The target is a GNAT-family acetyltransferase from Eubacteriales.

Target sequence: MENNFNVEYVRVSRKNPELCAEFLNLGYEYMKEVASDWSTEMHNKFLNSILNHQTEDERWLIGLKINDSMVGFSHFKIDRSERIGWGYIMEFYIMPDFRRKGLGRKLYSLIREEFATYEIKDIWLTANKVNGEPFWFSLGFLDSGETEHEMKILTISI

Starting minibinder: SGRQERFADQQGRLNERLRRAVASGAPAEEVRLLIDVAEDLFSYLESVLPEASQAYTRRVIADAKAGLQ

Predicted structure:
Amino acid sequence: MENNFNVEYVRVSRKNPELCAEFLNLGYEYMKEVASDWSTEMHNKFLNSILNHQTEDERWLIGLKINDSMVGFSHFKIDRSERIGWGYIMEFYIMPDFRRKGLGRKLYSLIREEFATYEIKDIWLTANKVNGEPFWFSLGFLDSGETEHEMKILTISI
Amino acid sequence: SGRQERFADQQGRLNERLRRAVASGAPAEEVRLLIDVAEDLFSYLESVLPEASQAYTRRVIADAKAGLQ
């Protein structure tokens, strides 16, 4: 079985029901990791709100596929509310079995390329102290010095 | 997780920016932009915000729209 041979990226929206179903399946597992204290109903509503938003510019839901199977995704946008004009990575997920293989770095590289197309110079996100922070630091993100509800705000200039 | 609380704070800060813009008589173009961004964030967060945050957000947006006629 080949490693890292055919990485494909797909933009998810309700125009493609099969991609939506793949996203929702992965999204449920993601929500167990990042919002375990939310109800199943809240998980479903949140994931569907992400899909409903994929009809607008400057906002992306990108799936990462390996051999025709979605194994990760990210929801990101050009921020117009908090850090106006920055890139904002709102959700970012790689399936556990596909981690530590460079796929997260590849997905981030695509996100950075999209932001660069819009001449974005800075990106921000929130990360927890345990499993999110080491990955983002390895990519060159810095601690902004701001923490909200035990989640650090991390930033990078690109 | 502190996610819900952080989201409520995030929406709250945007709501206050919009409310202040209306109260200070900001240009209609600026108010329309702030309404758009507040609605964008709210439609992403609505189902997971506390009920009080949802109700307040709807009120702030509705008041801003009414001010534009």

Every structure described here, and every gain or loss in binding, was estimated by computation rather than measured.

The first round made the binder replacements Arg17Thr and Val48Ser. In the parent, meaning the best design so far, Arg17 on the first helix hydrogen-bonded to the backbone of target Ser81, and Val48, in a loop after the second helix, lay against target Trp38, Met42 and Phe46. The variant was predicted to bind much worse and was dropped. It could not be placed reliably on the target. Serine probably suits that hydrophobic patch poorly, though the shorter side chain at 17 may share the blame.

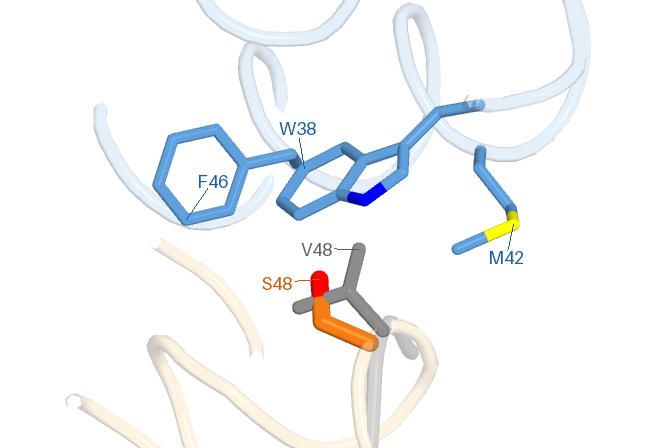
Val48Ser overlaid on the parent's pose near target Trp38, Met42 and Phe46, with the old side chain gray, the new one orange and target residues blue. Each close-up shows one of several predicted models, with close polar atoms joined by dashes; the text counts only contacts that most of the models share.

Round two combined Arg3Leu and Asp40Asn. Arg3, early in the first helix, touched target Val34, Trp38 and Met151 and formed a salt bridge with Glu91. Asp40, on the second helix, paired with target Arg59 and Lys77, close to the like-charged Glu56. The pair was computed to be strongly unfavorable, and the parent stayed. No dependable complex emerged, plausibly because both replacements removed a charge that the target complemented.

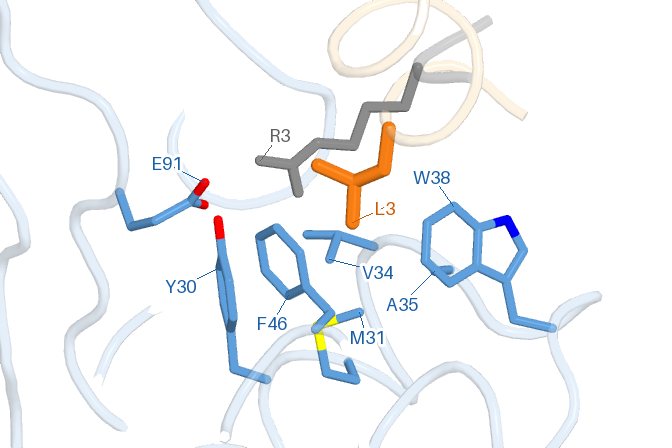
Arg3Leu with target Val34, Trp38, Phe46 and Glu91.

Phe7Tyr and Val37Ile came next. Phe7, on the first helix, rested against target Trp38 and Phe46, and Val37, on the second, against target Arg80. Together they were predicted to improve binding, and this design became the parent. Tyr7 kept the aromatic contacts and added a hydrogen bond to target Glu91, while Ile37 reached target Ser81 as well as Arg80. These gains apparently outweighed some losses nearby, including the salt bridge from binder Arg6 to target Glu148, but neither replacement was tested alone.

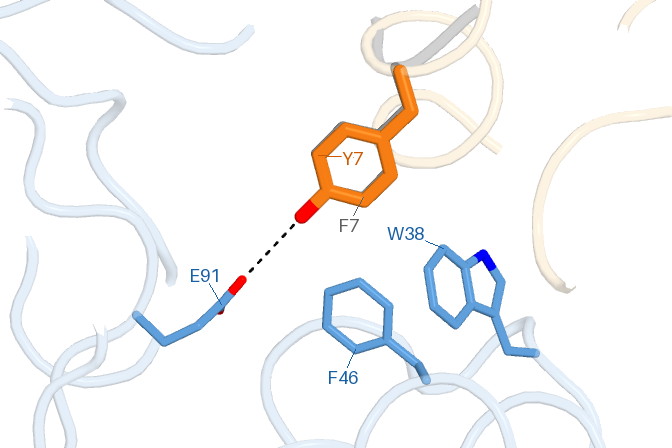
Phe7Tyr with target Trp38, Phe46 and Glu91.

In round four, Arg17Gln changed the residue that bonded to the backbone of target Ser81. It was predicted to bind worse and was not kept. Gln17 made no lasting contact with the target. Glutamine can donate hydrogen bonds, but it probably lacked the reach of arginine.

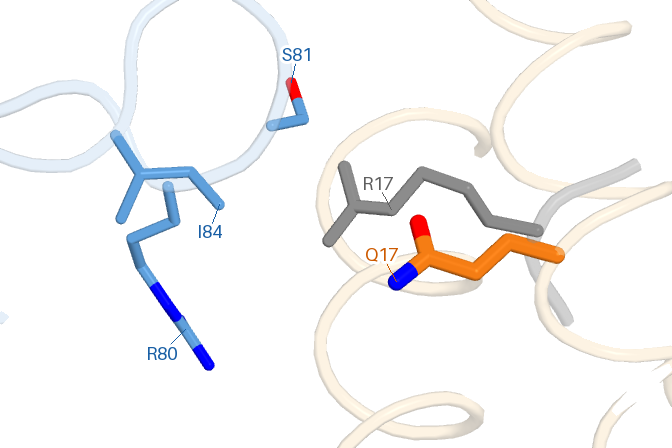
Arg17Gln with target Arg80, Ser81 and Ile84.

Round five paired Asp9Val with Gln10Ile on the first helix, where Asp9 hydrogen-bonded to target His149 and Gln10 touched target Glu82. A large predicted impairment of binding ruled the variant out. Its position on the target was uncertain. Two branched hydrocarbon side chains likely offered little to this polar surface, and they also favor helices less than glutamine does.

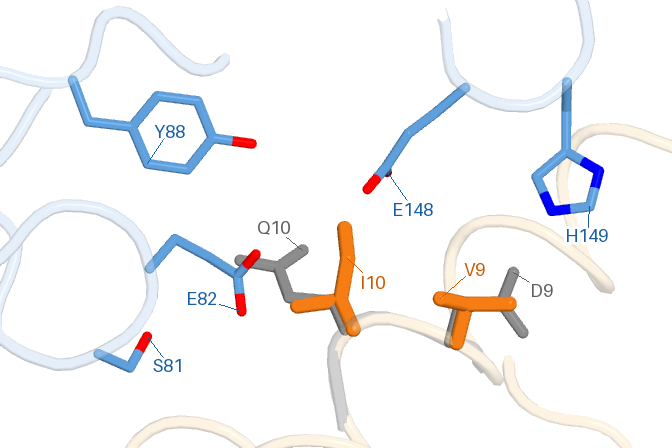
Asp9Val and Gln10Ile overlaid on the parent's pose near target Glu82, Tyr88 and His149.

Tyr7Leu and Ser47Thr followed. Tyr7 contacted target Trp38, Phe46 and Glu91, and the loop residue Ser47 lay against target Lys45. This combination was computed to be highly unfavorable and was set aside. The model found no convincing binding arrangement. Leucine lacks both the ring and the hydroxyl of tyrosine, making it the likelier cause, although the threonine was not tested separately.

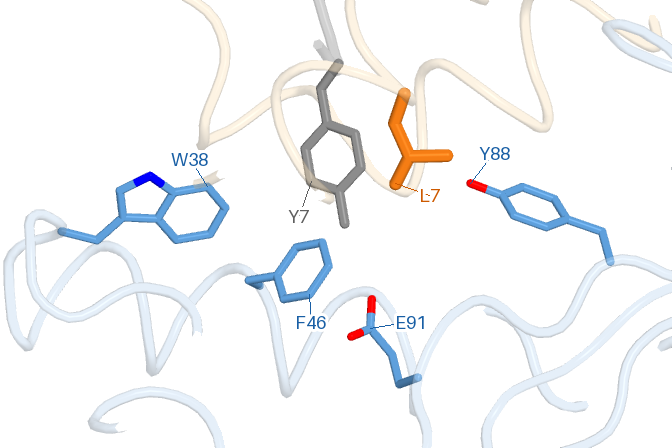
Tyr7Leu overlaid on the parent's pose near target Trp38, Phe46 and Glu91.

Round seven introduced Ser1Pro and Asp40Glu. The binder's terminal Ser1 hydrogen-bonded to target Asp37, including through its backbone, and Asp40 formed a salt bridge with target Arg59. The design was predicted to bind far worse, so the parent stood. No well-defined complex was obtained. Proline removes the serine hydroxyl and alters the backbone amine, while the longer glutamate may have sat badly between target Arg59 and Glu56.

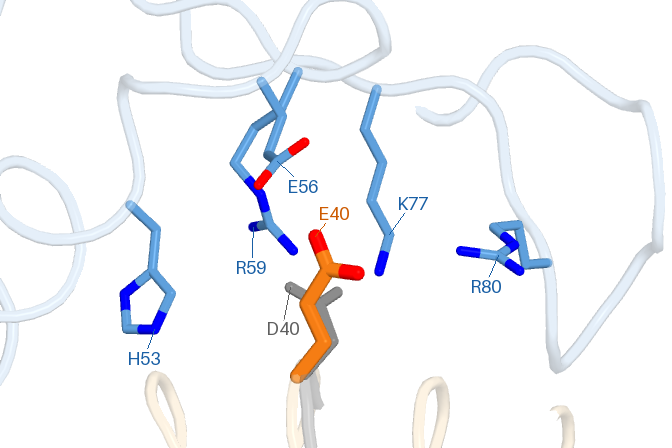
Asp40Glu overlaid on the parent's pose near target Glu56, Arg59 and Lys77.

Ile37Glu then put an acid where isoleucine had touched target Arg80 and Ser81. It was predicted to impair binding severely and was discarded. Glu37 still touched Arg80, but formed no salt bridge with it and lost Ser81. The position seems to need nonpolar contact, which both valine and isoleucine supplied, and a nearby arginine did not guarantee a partner for an acid.

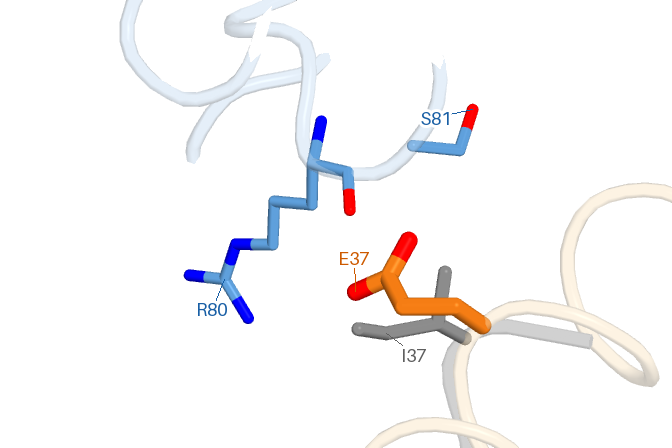
Ile37Glu with target Arg80 and Ser81.

Round nine tried Gln10Asn, at the contact with target Glu82, and Asp40Lys, at the salt bridge to target Arg59. The result was computed to be very unfavorable, leaving the parent in place. The binder's placement was unreliable. Lysine would face the positive Arg59 and Lys77 of the target, so repulsion is a reasonable guess, though shortening residue 10 may also have mattered.

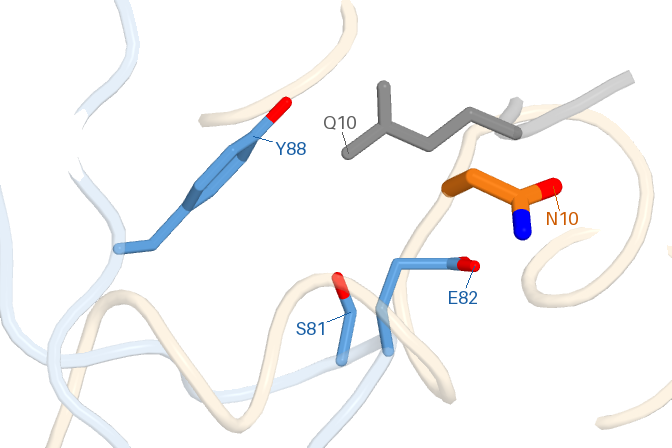
Gln10Asn overlaid on the parent's pose near target Ser81, Glu82 and Tyr88.

Leu45Tyr enlarged a second-helix residue that only grazed target Phe46. This variant was predicted to bind much worse and went no further. Tyr45 brushed target Tyr88 instead, and binder Tyr44 gained contact with target His53. These small shifts did not explain so large a loss.

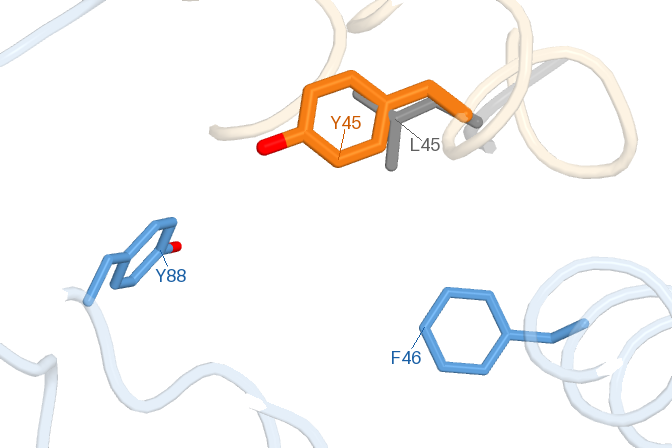
Leu45Tyr with target Phe46 and Tyr88.

Round eleven made Tyr7Asn, at the ring that lay against target Trp38 and Phe46 and bonded to Glu91. The replacement was predicted to impair binding greatly and was rejected. No credible docked structure resulted. Asparagine can hydrogen-bond, but it is probably too small and polar to cover the target's aromatic residues.

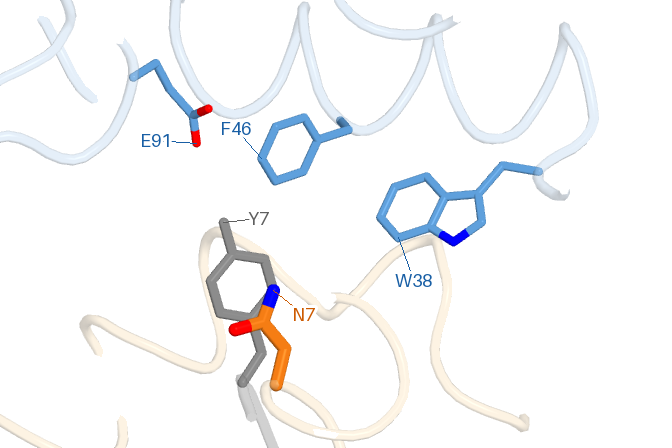
Tyr7Asn with target Trp38, Phe46 and Glu91.

Arg13Ala shortened a first-helix residue that formed salt bridges with target Glu82 and Glu148. It was computed to be strongly unfavorable, and arginine was retained. Ala13 had no persistent target contact, and binder Arg6 lost its hydrogen bond to target Tyr88. Gains elsewhere, including a hydrogen bond from binder Gln10 to target Glu82, apparently could not replace a positive charge between the two acids.

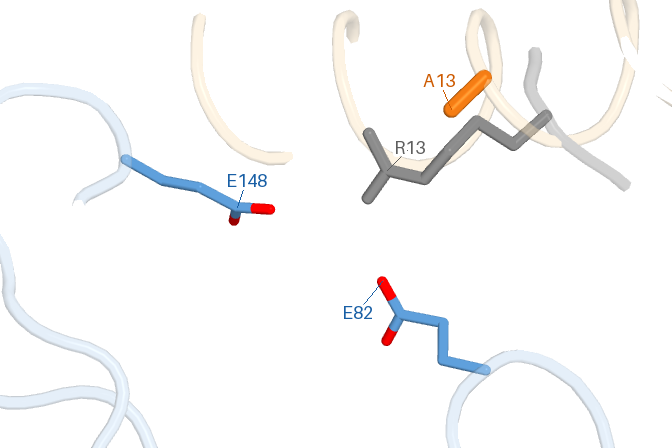
Arg13Ala with target Glu82 and Glu148.

Round thirteen combined Arg3Lys, Tyr7Phe and Ile37Val. Arg3 touched target Trp38 and paired with Glu91, Tyr7 contacted target Trp38, Phe46 and Glu91, and Ile37 met target Arg80 and Ser81. The variant was predicted to bind far worse and was dropped. It had no trustworthy bound position. Since the changes at 7 and 37 merely restored the starting residues, and the starting design did dock, suspicion fell on Lys3. Charge alone may not substitute for arginine's flat, hydrogen-bonding guanidinium group.

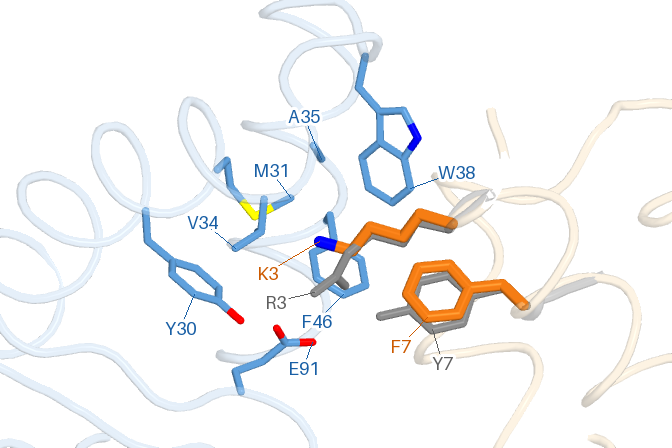
Arg3Lys and Tyr7Phe overlaid on the parent's pose near target Val34, Trp38, Phe46 and Glu91.

Arg13Glu reversed the charge that paired with target Glu82 and Glu148. The change was computed to be highly unfavorable, and the parent remained. This time, unlike with alanine, the complex could not be modelled with confidence. An acid between two acids probably added repulsion to the loss of the salt bridges.

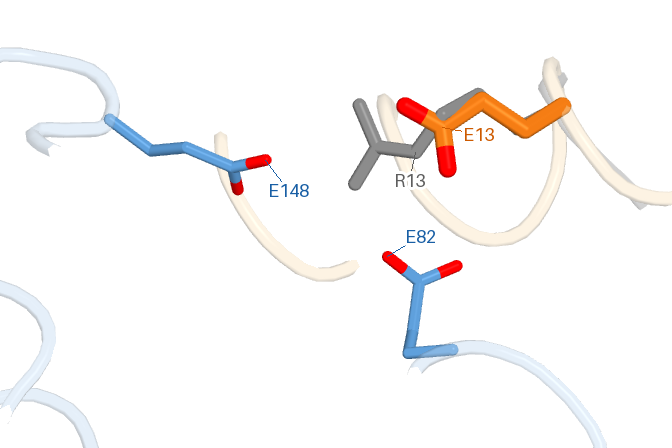
Arg13Glu overlaid on the parent's pose near target Glu82 and Glu148.

Round fifteen made Arg6Glu and Tyr44Asn. Arg6, on the first helix, hydrogen-bonded to target Tyr88 and touched Thr126, Glu148 and Met151. Tyr44, on the second, lay among target Phe46, Ile50, His75 and Met90, with hydrogen bonds to Glu91 and, through backbone, Ser49. The pair was predicted to impair binding heavily and was not adopted. No clear binding mode remained. Either an acid beside target Glu148 or the loss of the ring from a largely hydrophobic pocket could have been responsible.

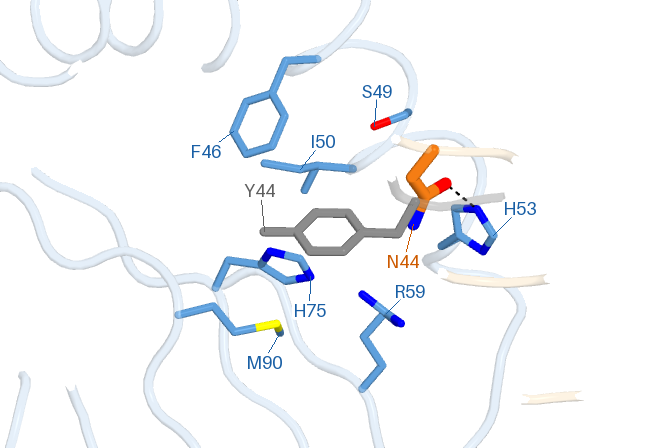
Tyr44Asn with target Phe46, Ile50, His75 and Met90.

Tyr7Val, Asp9Gln and Ser47Arg were tried together. Tyr7 engaged target Trp38, Phe46 and Glu91, Asp9 bonded to target His149, and Ser47 touched target Lys45. This design was predicted to bind much worse, so the parent was kept. Its docking was inconclusive. Losing the ring at 7 again coincided with a large loss, though the altered His149 partner and an arginine beside target Lys45 may have contributed.

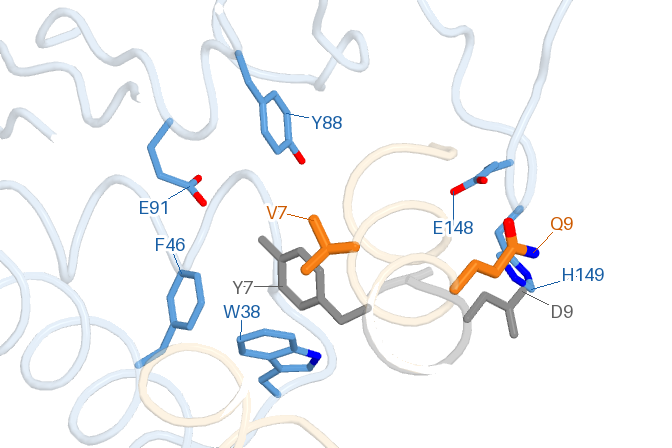
Tyr7Val and Asp9Gln overlaid on the parent's pose near target Trp38, Phe46, Glu91 and His149.

Round seventeen made Leu41Gln, at a second-helix residue in marginal contact with target Lys77. It was computed to be favorable, and the variant became the parent. Gln41 hydrogen-bonded to target Ser81. Binder Gln10 also gained a hydrogen bond to target Tyr88, while binder Tyr44 picked up target His53 and lost its bond to Glu91. An amide probably suited these polar surroundings better than a leucine with little to pack against.

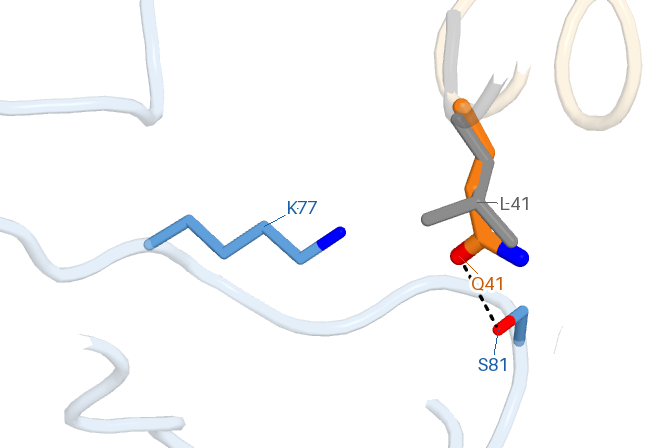
Leu41Gln with target Lys77 and Ser81.

Gln10Arg, Ile37Val and Tyr44Phe followed. Gln10 touched target Glu82 and bonded to Tyr88, Ile37 now touched only target Arg80, and Tyr44 lay against target Phe46, His53, His75 and Met90, with a backbone hydrogen bond to Ser49. The set was predicted to bind better and was carried forward as the parent. Arg10 kept the glutamine's contacts and added a salt bridge to target Glu148, and Val37 still met Arg80. Phe44 added packing against target Ser49 and Ile50 and a backbone hydrogen bond with His53. Elsewhere, binder Arg6 regained its salt bridge to target Glu148, and Tyr7 lost its bond to target Glu91. More positive charge by the acids and a better-fitting ring may both have helped, but their shares could not be separated.

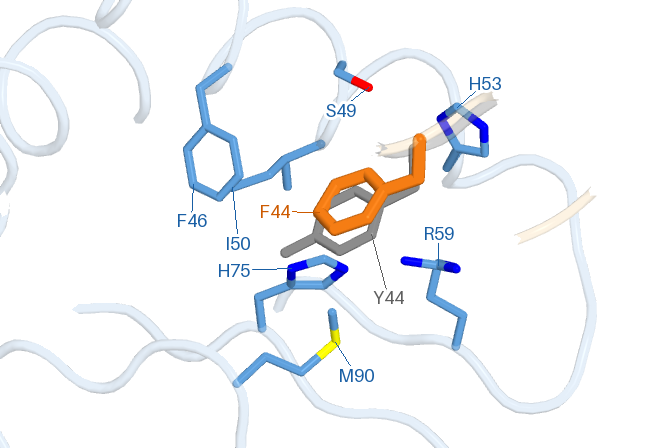
Tyr44Phe with target Phe46, Ser49, Ile50, His53, His75 and Met90.

Round nineteen paired Arg10Met with Arg17Gln. Arg10 engaged target Glu82, Tyr88 and Glu148, and Arg17 bonded to the backbone of target Ser81. The replacements were predicted to impair binding substantially and were not kept. Met10 touched only Glu82, Gln17 had no stable partner, and the salt bridge from binder Asp36 to target Arg80 disappeared. Arg17Gln alone had cost less in an earlier parent, which suggests that losing the charge at 10 added to the damage.

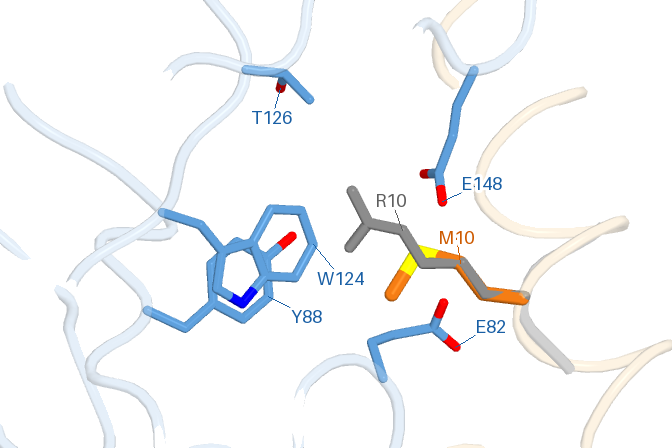
Arg10Met with target Glu82, Tyr88 and Glu148.

The best design was the one from round eighteen. It differed from the start by Phe7Tyr, Gln10Arg, Leu41Gln and Tyr44Phe, had a confidently modelled interface, and was predicted to bind far better than the starting minibinder.

Final sequence: SGRQERYADRQGRLNERLRRAVASGAPAEEVRLLIDVAEDQFSFLESVLPEASQAYTRRVIADAKAGLQ

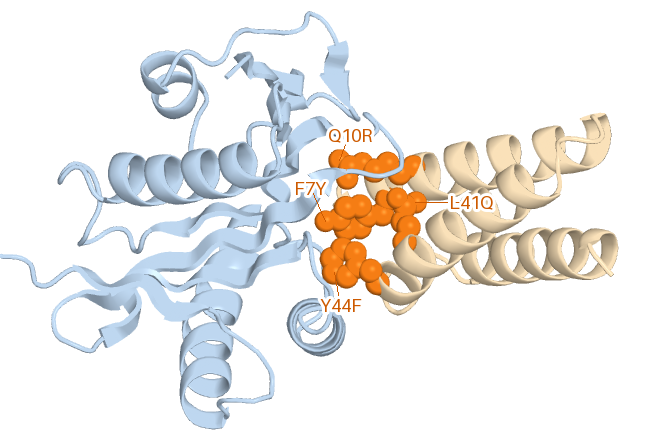
The final complex, with the target pale blue, the binder pale orange and the side chains that differ from the start as orange spheres.

The predictions favored a binder that covered the target's hydrophobic surface with aromatic rings: Tyr7 against target Trp38 and Phe46, and Phe44 among target Phe46, Ile50, His75 and Met90, supported by binder Val48. Neither ring needed a hydroxyl bond to target Glu91 in the best design. They also favored arginines along the first helix, at 6, 10 and 13 for the acidic patch of target Glu82 and Glu148, at 3 for target Glu91, and at 17 for the backbone of target Ser81. On the second helix, the preferred residues were valine or isoleucine at 37 against target Arg80, aspartate at 40 opposite target Arg59, and glutamine at 41 for target Ser81.

Single replacements argued against asparagine at 7, alanine or glutamate at 13, glutamine at 17, glutamate at 37 and tyrosine at 45. The computed case for keeping binder Ser1, Arg6, Asp9, Asp40, Ser47 and Val48 was less direct, because those residues were only ever changed alongside others.